# Designing a minibinder for the MGS-like domain of carbamoyl phosphate synthase

The target is the MGS-like domain of the carbamoyl phosphate synthase large chain from Natranaerobius thermophilus.

Target sequence: FSINLNGGVLVTVADRDKEAVRPLVERFQKLGLKIFATSGTAEFLRNQGIDVEQVPKIVDESPNIIDLIREGQINYVINTFTIGKEPARDGFKIRRAAVENGIPCLTSLDTASALLTAMESLDRGESKQVKSLQDYLKELSN

Starting binder sequence: ETLLEQVRRILREDPDPAHAKRRIEAALREAIRRGVRIDSHFLILGREGGLTTLIVFIAVRLPDDSEDPYEYLDFPVTR

This is the structural model for those sequences.
């Protein structure tokens, strides 16, 4: 997987993480990345004045999140879990689709922040991107 | 023990992110040879202001038919 500075980021986070994800979304947008968000996350970010594209959940409409992932419009997924008894029914489907399409699915805002640090370093030309083992194996494919 | 437990241990113990990355790559190759199915992974090494960050994502396909068939690790290390 290559770091893509012109791709899309799907943001769908638990309520408790919405305040913390806001500055991360702003950093992604400064790099030129497009932000996609599900309804609750999208409403929060828009109320903060952040321009995001709201996307339907996988059971609501077409094109939905899964369609966007399969079409290559989403290059990173940030999906944090809801704490409590509420099942995260759509969360695992999103993570599965990301894996099946070779897209990083980050479940921690600490990891998302680290990714941003790496992306910002590349944007300034201070580091080389390193290929994943899976990408390396595909290049040697048979 | 498990591949993901081994990877977490490397990330916690190894003070050098580039060396940890090579150790994790070797662990992934060995796991694949043993038949562990790794359907997605990436290892990203980035530098900013003298700090080095290694980001690890690994998705291991579990052998059962569950609706959620993956076990994941996503773990950042900054030095």
């Amino acid at each position: 997987f290559s770091i893509n500075l012109n791709g899309g980021v799907l943001v769908t986070v638990a309520d408790r993480d919405k305040e913390a994800v806001r500055p991360l979304v702003e950093r992604f947008q400064k790099l030129g990345l497009k932000i996609f968000a599900t309804s609750g996350t999208a409403e929060f970010l828009r109320n903060q004045g952040i321009d995001v594209e709201q996307v339907p959940k996988i059971v609501d409409e077409s094109p939905n999140i899964i369609d966007l992932i399969r079409e290559g419009q989403i290059n990173y997924v940030i999906n944090t879990f809801t704490i409590g008894k509420e099942p995260a029914r759509d969360g695992f489907k999103i993570r599965r689709a990301a894996v099946e399409n070779g897209i990083p699915c980050l479940t921690s805002l600490d990891t998302a922040s680290a990714l941003l640090t790496a992306m910002e370093s590349l944007d300034r030309g201070e580091s080389k991107q390193v290929k994943s083992l899976q990408d390396y194996l595909k290049e040697l494919s048979n | 023990e498990t591949l993901l437990e081994q990877v977490r241990r490397i990330l916690r113990e190894d003070p050098d992110p580039a060396h940890a990355k090579r150790r994790i790559e070797a662990a992934l190759r060995e796991a694949i040879r043993r038949g562990v199915r790794i359907d997605s992974h990436f290892l990203i090494l980035g530098r900013e202001g003298g700090l080095t960050t290694l980001i690890v994502f690994i998705a291991v396909r579990l052998p059962d038919d569950s609706e959620d068939p993956y076990e994941y690790l996503d773990f950042p290390v900054t030095r």

Every structure and binding effect described here is predicted by computation rather than measured.

## 1. Glu67→Tyr

What happens when Glu67, in a binder loop, becomes an aromatic tyrosine?

Prediction: The variant ranks lower than the parent sequence, meaning the best design so far. Glu67 rests against the target's Phe92, which might seem a natural partner for another ring. With tyrosine, however, the model finds no reliable placement for the binder, so the cause is unclear.

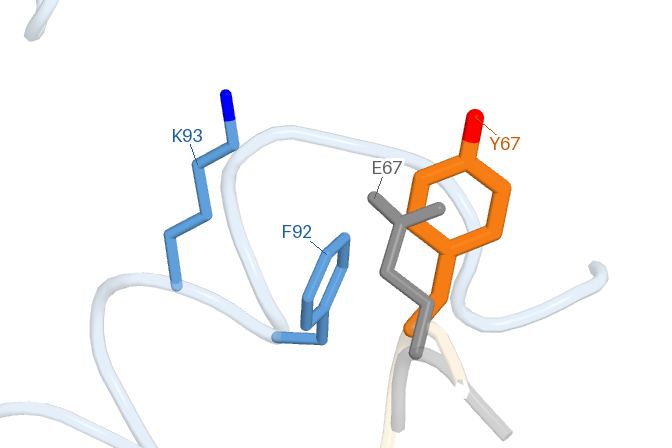
Glu67→Tyr, with the old side chain in gray, the new one in orange, and target residues Phe92 and Lys93 in blue. Throughout, dashed lines are the polar contacts of just the one model drawn; the text follows the consensus of the predictions, so the two can differ.

## 2. Tyr72→Phe

Does Tyr72, on the binder's third strand, need its hydroxyl group?

Prediction: The swap is predicted to be tolerated, and the parent sequence stays. Either ring lies against the target's Arg95 and Val99, suggesting that the hydroxyl adds little. The binder does shift: its Asp74 gains a backbone hydrogen bond to target Thr111, while its Ser40 leaves target Val99.

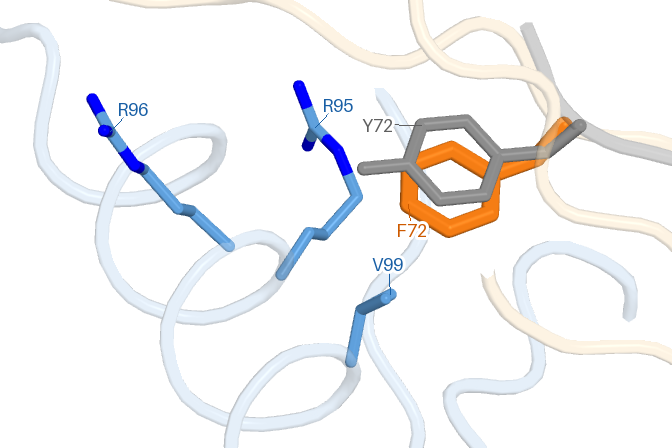
Tyr72→Phe beside target residues Arg95, Arg96 and Val99.

## 3. Gly46→Asn

What comes of replacing Gly46, on the binder's first strand, with asparagine?

Prediction: This variant is predicted to bind more tightly and becomes the parent sequence. Glycine only grazes the target's Ser127, whereas asparagine reaches Ala118 on a target helix, probably filling unused space. Elsewhere, binder Ile44 meets target Phe1 and binder Phe75 gains a backbone hydrogen bond to target Thr111, although binder Ile55 loses target Leu115.

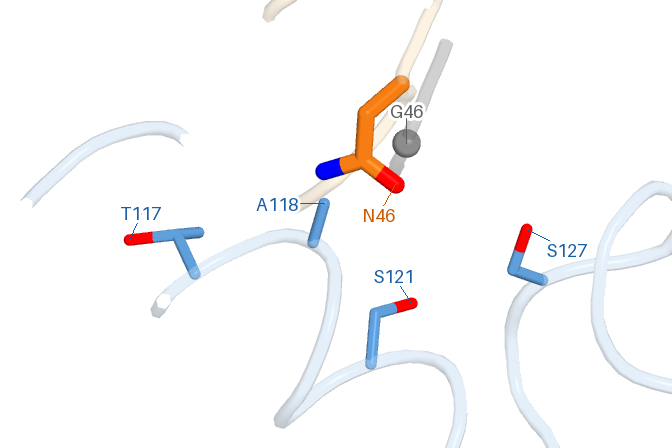
Gly46→Asn with the target's Thr117, Ala118, Ser121 and Ser127.

## 4. Asp39→Ala

Does it matter if Asp39, on the same binder strand, gives up its charge and becomes alanine?

Prediction: The ranking is essentially unchanged, and the swap is not kept. Both residues merely brush the target's Val99, so the charge appears to contribute little. Binder Tyr70 gains a hydrogen bond to target Glu100 and binder Tyr72 meets target Val99, while binder Pro69 loses target Arg96.

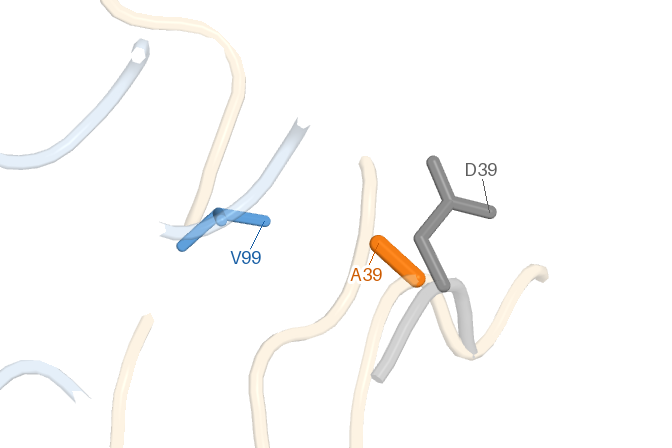
Asp39→Ala near target Val99, with the old binder superimposed on the new pose.

## 5. Asp74→Gly

How does the binder respond when Asp74, on its third strand, loses its side chain?

Prediction: The swap is predicted to destabilize the complex. Aspartate nestles against the target's Leu106, Thr107 and Thr111, hydrogen bonding to both threonines and to the backbone of Thr107 and Ser108. Glycine retains only a backbone hydrogen bond to Thr111, and the loss of that polar network is the likely cost.

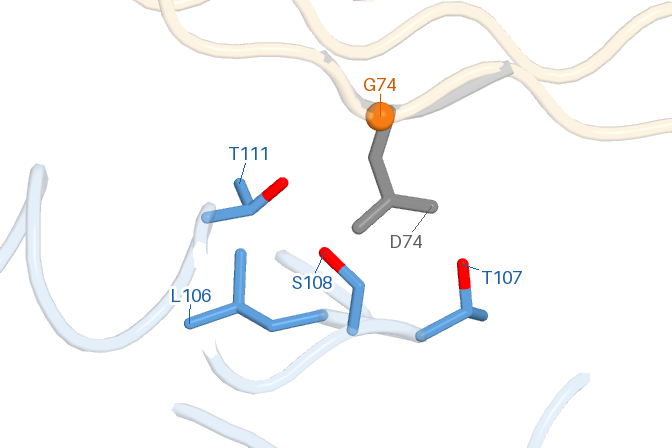
Asp74→Gly among target residues Leu106, Thr107, Ser108 and Thr111.

## 6. Asp68→Val

What if hydrophobic valine replaces Asp68 in the binder's loop?

Prediction: The variant is far less likely to bind, by the model. Asp68 sits against the target's Phe92, and in the starting design it also forms a salt bridge with target Arg95. The valine variant has no dependable bound structure. The missing charge may matter, or the branched side chain may strain the loop.

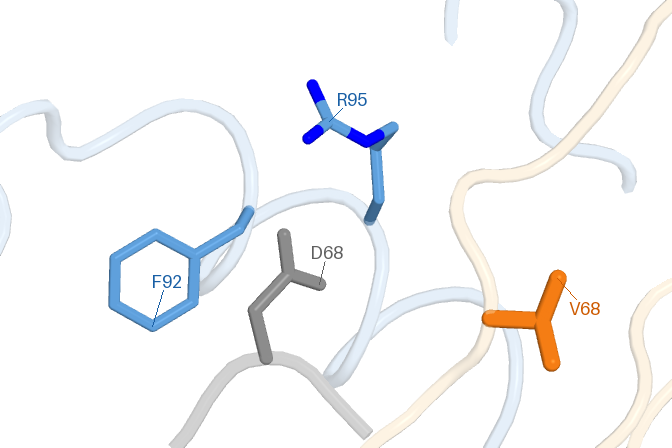
Asp68→Val superimposed on the earlier design's pose, with target Phe92 and Arg95.

## 7. Glu67→Asp

What is the effect of shortening the binder's Glu67 while keeping its charge?

Prediction: The variant ranks about level with the parent sequence, which is retained. Aspartate preserves the contact with target Phe92, and binder Tyr72 picks up target Val99. Set beside the tyrosine result, this suggests that an acidic side chain suits the position and that its exact length matters little.

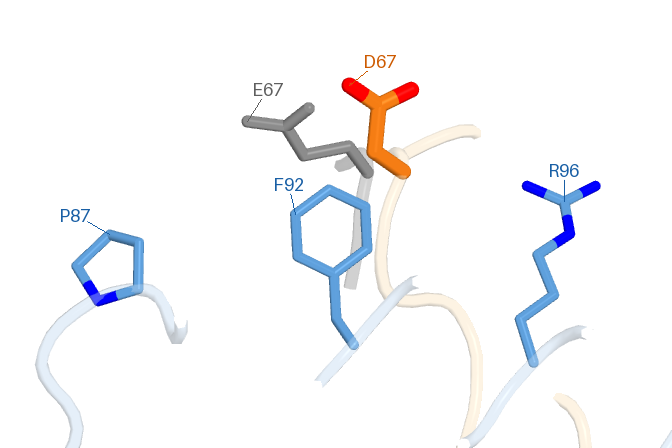
Glu67→Asp alongside the target's Pro87, Phe92 and Arg96.

## 8. Tyr70→Trp

How does a larger ring fare in place of Tyr70, on the binder's third strand?

Prediction: With tryptophan, the design is predicted to bind more weakly. Tyrosine spans Arg96 and Val99 on a target helix, but tryptophan keeps only Arg96. The extra bulk seems to disturb the fit: binder Ala59 loses target Val99, binder Pro69 loses target Arg96, and binder Asp74 loses a hydrogen bond to target Thr111. A new contact between binder Arg29 and target Leu140 apparently does not compensate.

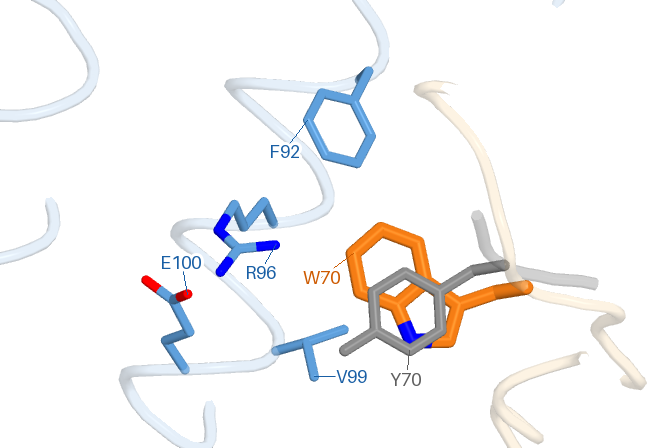
Tyr70→Trp with target residues Phe92, Arg96, Val99 and Glu100.

## 9. Arg29→Pro

What does a proline do in place of Arg29, in the binder's second helix?

Prediction: The swap is predicted to be tolerated, though it is not carried forward. Proline often disrupts helices, yet no penalty shows here, perhaps because neither residue makes lasting contact with the target. The target's Val99 gains binder Tyr72 as a partner and loses binder Ser40.

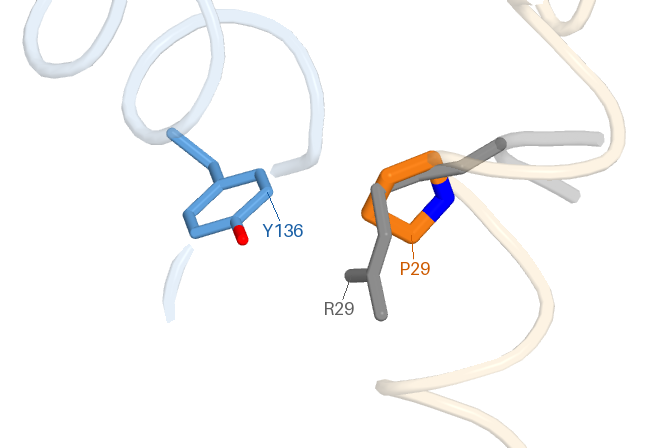
Arg29→Pro shown with the target's Tyr136.

## 10. Pro69→Leu

And what about taking a proline away, by turning Pro69 in the binder's loop into leucine?

Prediction: This swap is predicted to be severely damaging. Pro69 leans on the target's Arg96, and with leucine the model cannot place the binder with confidence. Proline restricts the backbone, so it may hold the loop in a shape that presents its neighbours to the target helix.

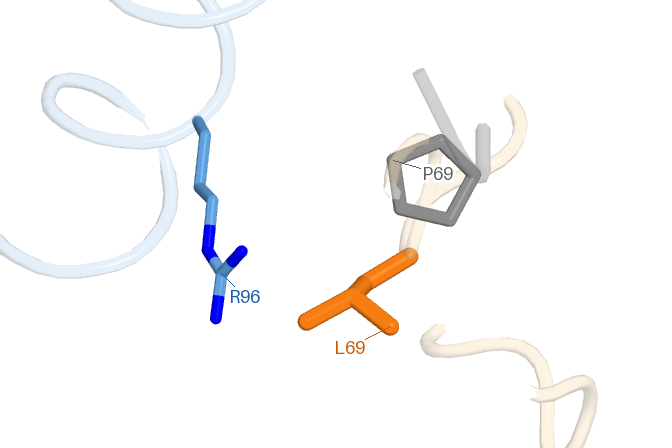
Pro69→Leu next to target Arg96.

## 11. Leu73→Phe

Does anything change when Leu73, on the binder's third strand, becomes phenylalanine?

Prediction: The variant ranks higher and becomes the parent sequence, now carrying Asn46 and Phe73. Neither leucine nor phenylalanine touches the target consistently, so direct contacts do not explain the gain. The adjacent binder Tyr72 now reaches target Thr107, which may reflect a subtle change in how the strand sits.

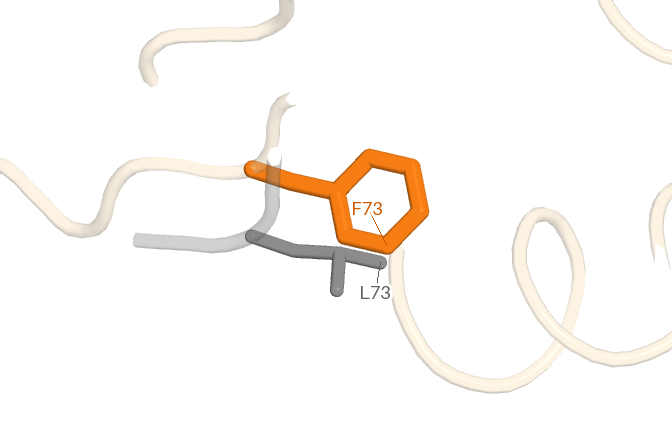
Leu73→Phe, with no target residue near enough to be drawn.

## 12. Ile44→Ser

How does a small, polar serine compare with Ile44 on the binder's first strand?

Prediction: The serine variant is less likely to bind, by the model. Isoleucine presses against the target's Phe1, while serine only skims target Ile3 and Gln129, so this patch probably favors a hydrophobic side chain. Binder Asp74 and Phe75 also lose their backbone hydrogen bonds to target Thr111. Binder Leu45 and Phe57 gain contacts with target Val130 and Pro104, respectively, without rescuing the variant.

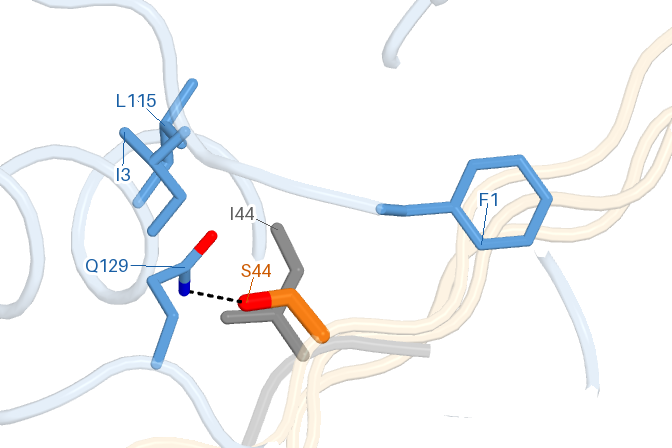
Ile44→Ser among the target's Phe1, Ile3, Leu115 and Gln129.

## 13. Phe57→Ile

What follows from trading the ring of Phe57, on the binder's second strand, for isoleucine?

Prediction: The swap is predicted to be strongly advantageous and joins Asn46 and Phe73 in the parent sequence. Phenylalanine touches the target's Cys105, whereas isoleucine meets the neighbouring Leu106. A compact, branched side chain suits a strand and may let the two surfaces settle together better.

In keeping with that reading, binder Glu25, Phe42 and Leu45 gain contacts with target Leu133, Ile103 and Val130, respectively. The positive charges of binder Arg61 and target Arg96 are also no longer close.

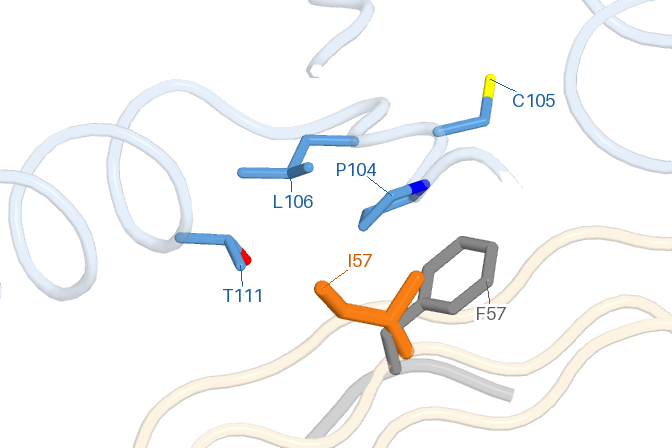
Phe57→Ile with target residues Pro104, Cys105, Leu106 and Thr111.

## 14. Asp39→Ala

Does alanine at binder position 39 behave differently now that Ile57 and Phe73 are present?

Prediction: The swap is again predicted to be neutral and is left out. Either residue has only a glancing contact with target Val99. Binder Tyr70 once more gains a hydrogen bond to target Glu100, while binder Glu25, Ser40 and Leu45 lose target Leu133, Val99 and Val130, respectively. Some contacts can evidently come and go with little effect on the ranking.

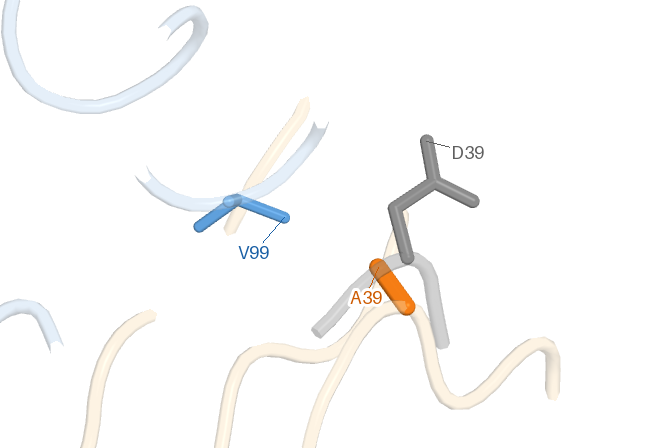
Asp39→Ala beside the target's Val99.

## 15. Asp74→Leu

Can leucine, similar in shape but nonpolar, stand in for the binder's Asp74?

Prediction: The variant ranks far lower than the parent sequence, and no trustworthy bound arrangement emerges. Leucine's side chain cannot make the hydrogen bonds that aspartate forms with target Thr107, Ser108 and Thr111. It would probably cover those polar groups while leaving them without partners.

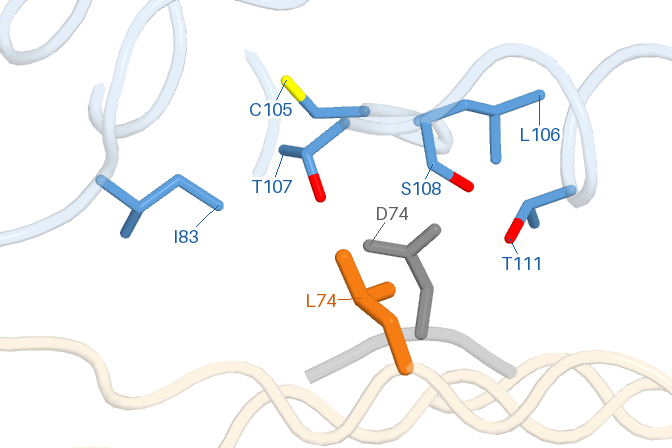
Asp74→Leu with the target's Ile83, Cys105, Leu106, Thr107, Ser108 and Thr111.

## 16. Asp74→Tyr

What about replacing the binder's Asp74 with tyrosine, whose hydroxyl can form hydrogen bonds?

Prediction: Tyrosine is predicted to destabilize the complex greatly, and the binder's position becomes uncertain. The hydroxyl sits at the far end of a bulky ring, probably too distant to reproduce aspartate's bonds to target Thr107, Ser108 and Thr111. Together with glycine and leucine, this points to a site that favors a short hydrogen-bond acceptor, where ill-suited bulk costs more than an empty space.

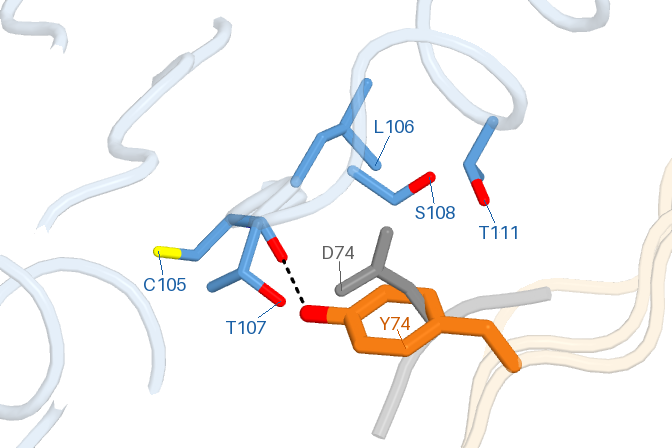
Asp74→Tyr among target residues Cys105, Leu106, Thr107, Ser108 and Thr111.

## 17. Asp68→Gly

How does the binder's loop respond to flexible glycine in place of Asp68?

Prediction: The variant is predicted to bind far more weakly. In the parent sequence, Asp68 contacts target Phe92 and forms a salt bridge with target Arg95. With glycine, the model settles on no convincing complex. Since valine and glycine both fare badly, the likelier cause is the loss of aspartate's charge or its shaping of the loop, rather than crowding.

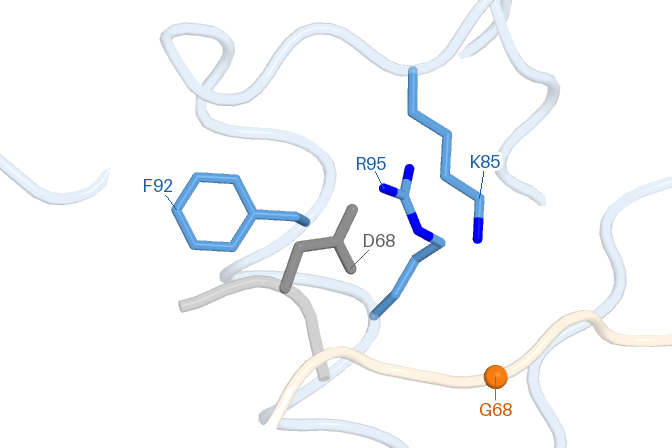
Asp68→Gly superimposed on the earlier design's pose, with target Lys85, Phe92 and Arg95.

## What does this target want from a binder?

The best design combines Gly46→Asn, Phe57→Ile and Leu73→Phe. It ranks far higher than the start, and its interface is predicted with confidence.

Final binder sequence: ETLLEQVRRILREDPDPAHAKRRIEAALREAIRRGVRIDSHFLILNREGGLTTLIVIIAVRLPDDSEDPYEYFDFPVTR

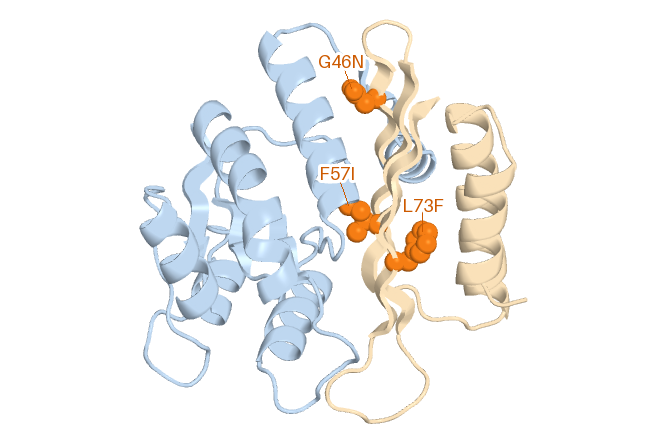
The whole final complex, with the target in pale blue, the binder in pale orange and the side chains that differ from the start as orange spheres.

The predictions favor two anchors. One is binder Asp74, whose short acidic side chain hydrogen bonds to target Thr107, Ser108 and Thr111. The other is the binder loop facing target Phe92, Arg95 and Arg96, with either acidic residue at 67, aspartate at 68 and proline at 69.

Around these anchors, they favor side chains sized to fit. On the binder, that means isoleucine at 57 against target Leu106, a hydrophobic residue at 44 against target Phe1 and Ile3, asparagine at 46 against target Ala118 and Ser127, and tyrosine at 70 across target Arg96 and Val99. Binder position 72 accepts tyrosine or phenylalanine, and phenylalanine at 73 seems to help indirectly. Positions 29 and 39 are indifferent to the swaps tried.

In the binder, the predictions argue most strongly against replacing Asp68, Pro69 or Asp74, and they also disfavor tyrosine at 67, tryptophan at 70 and serine at 44.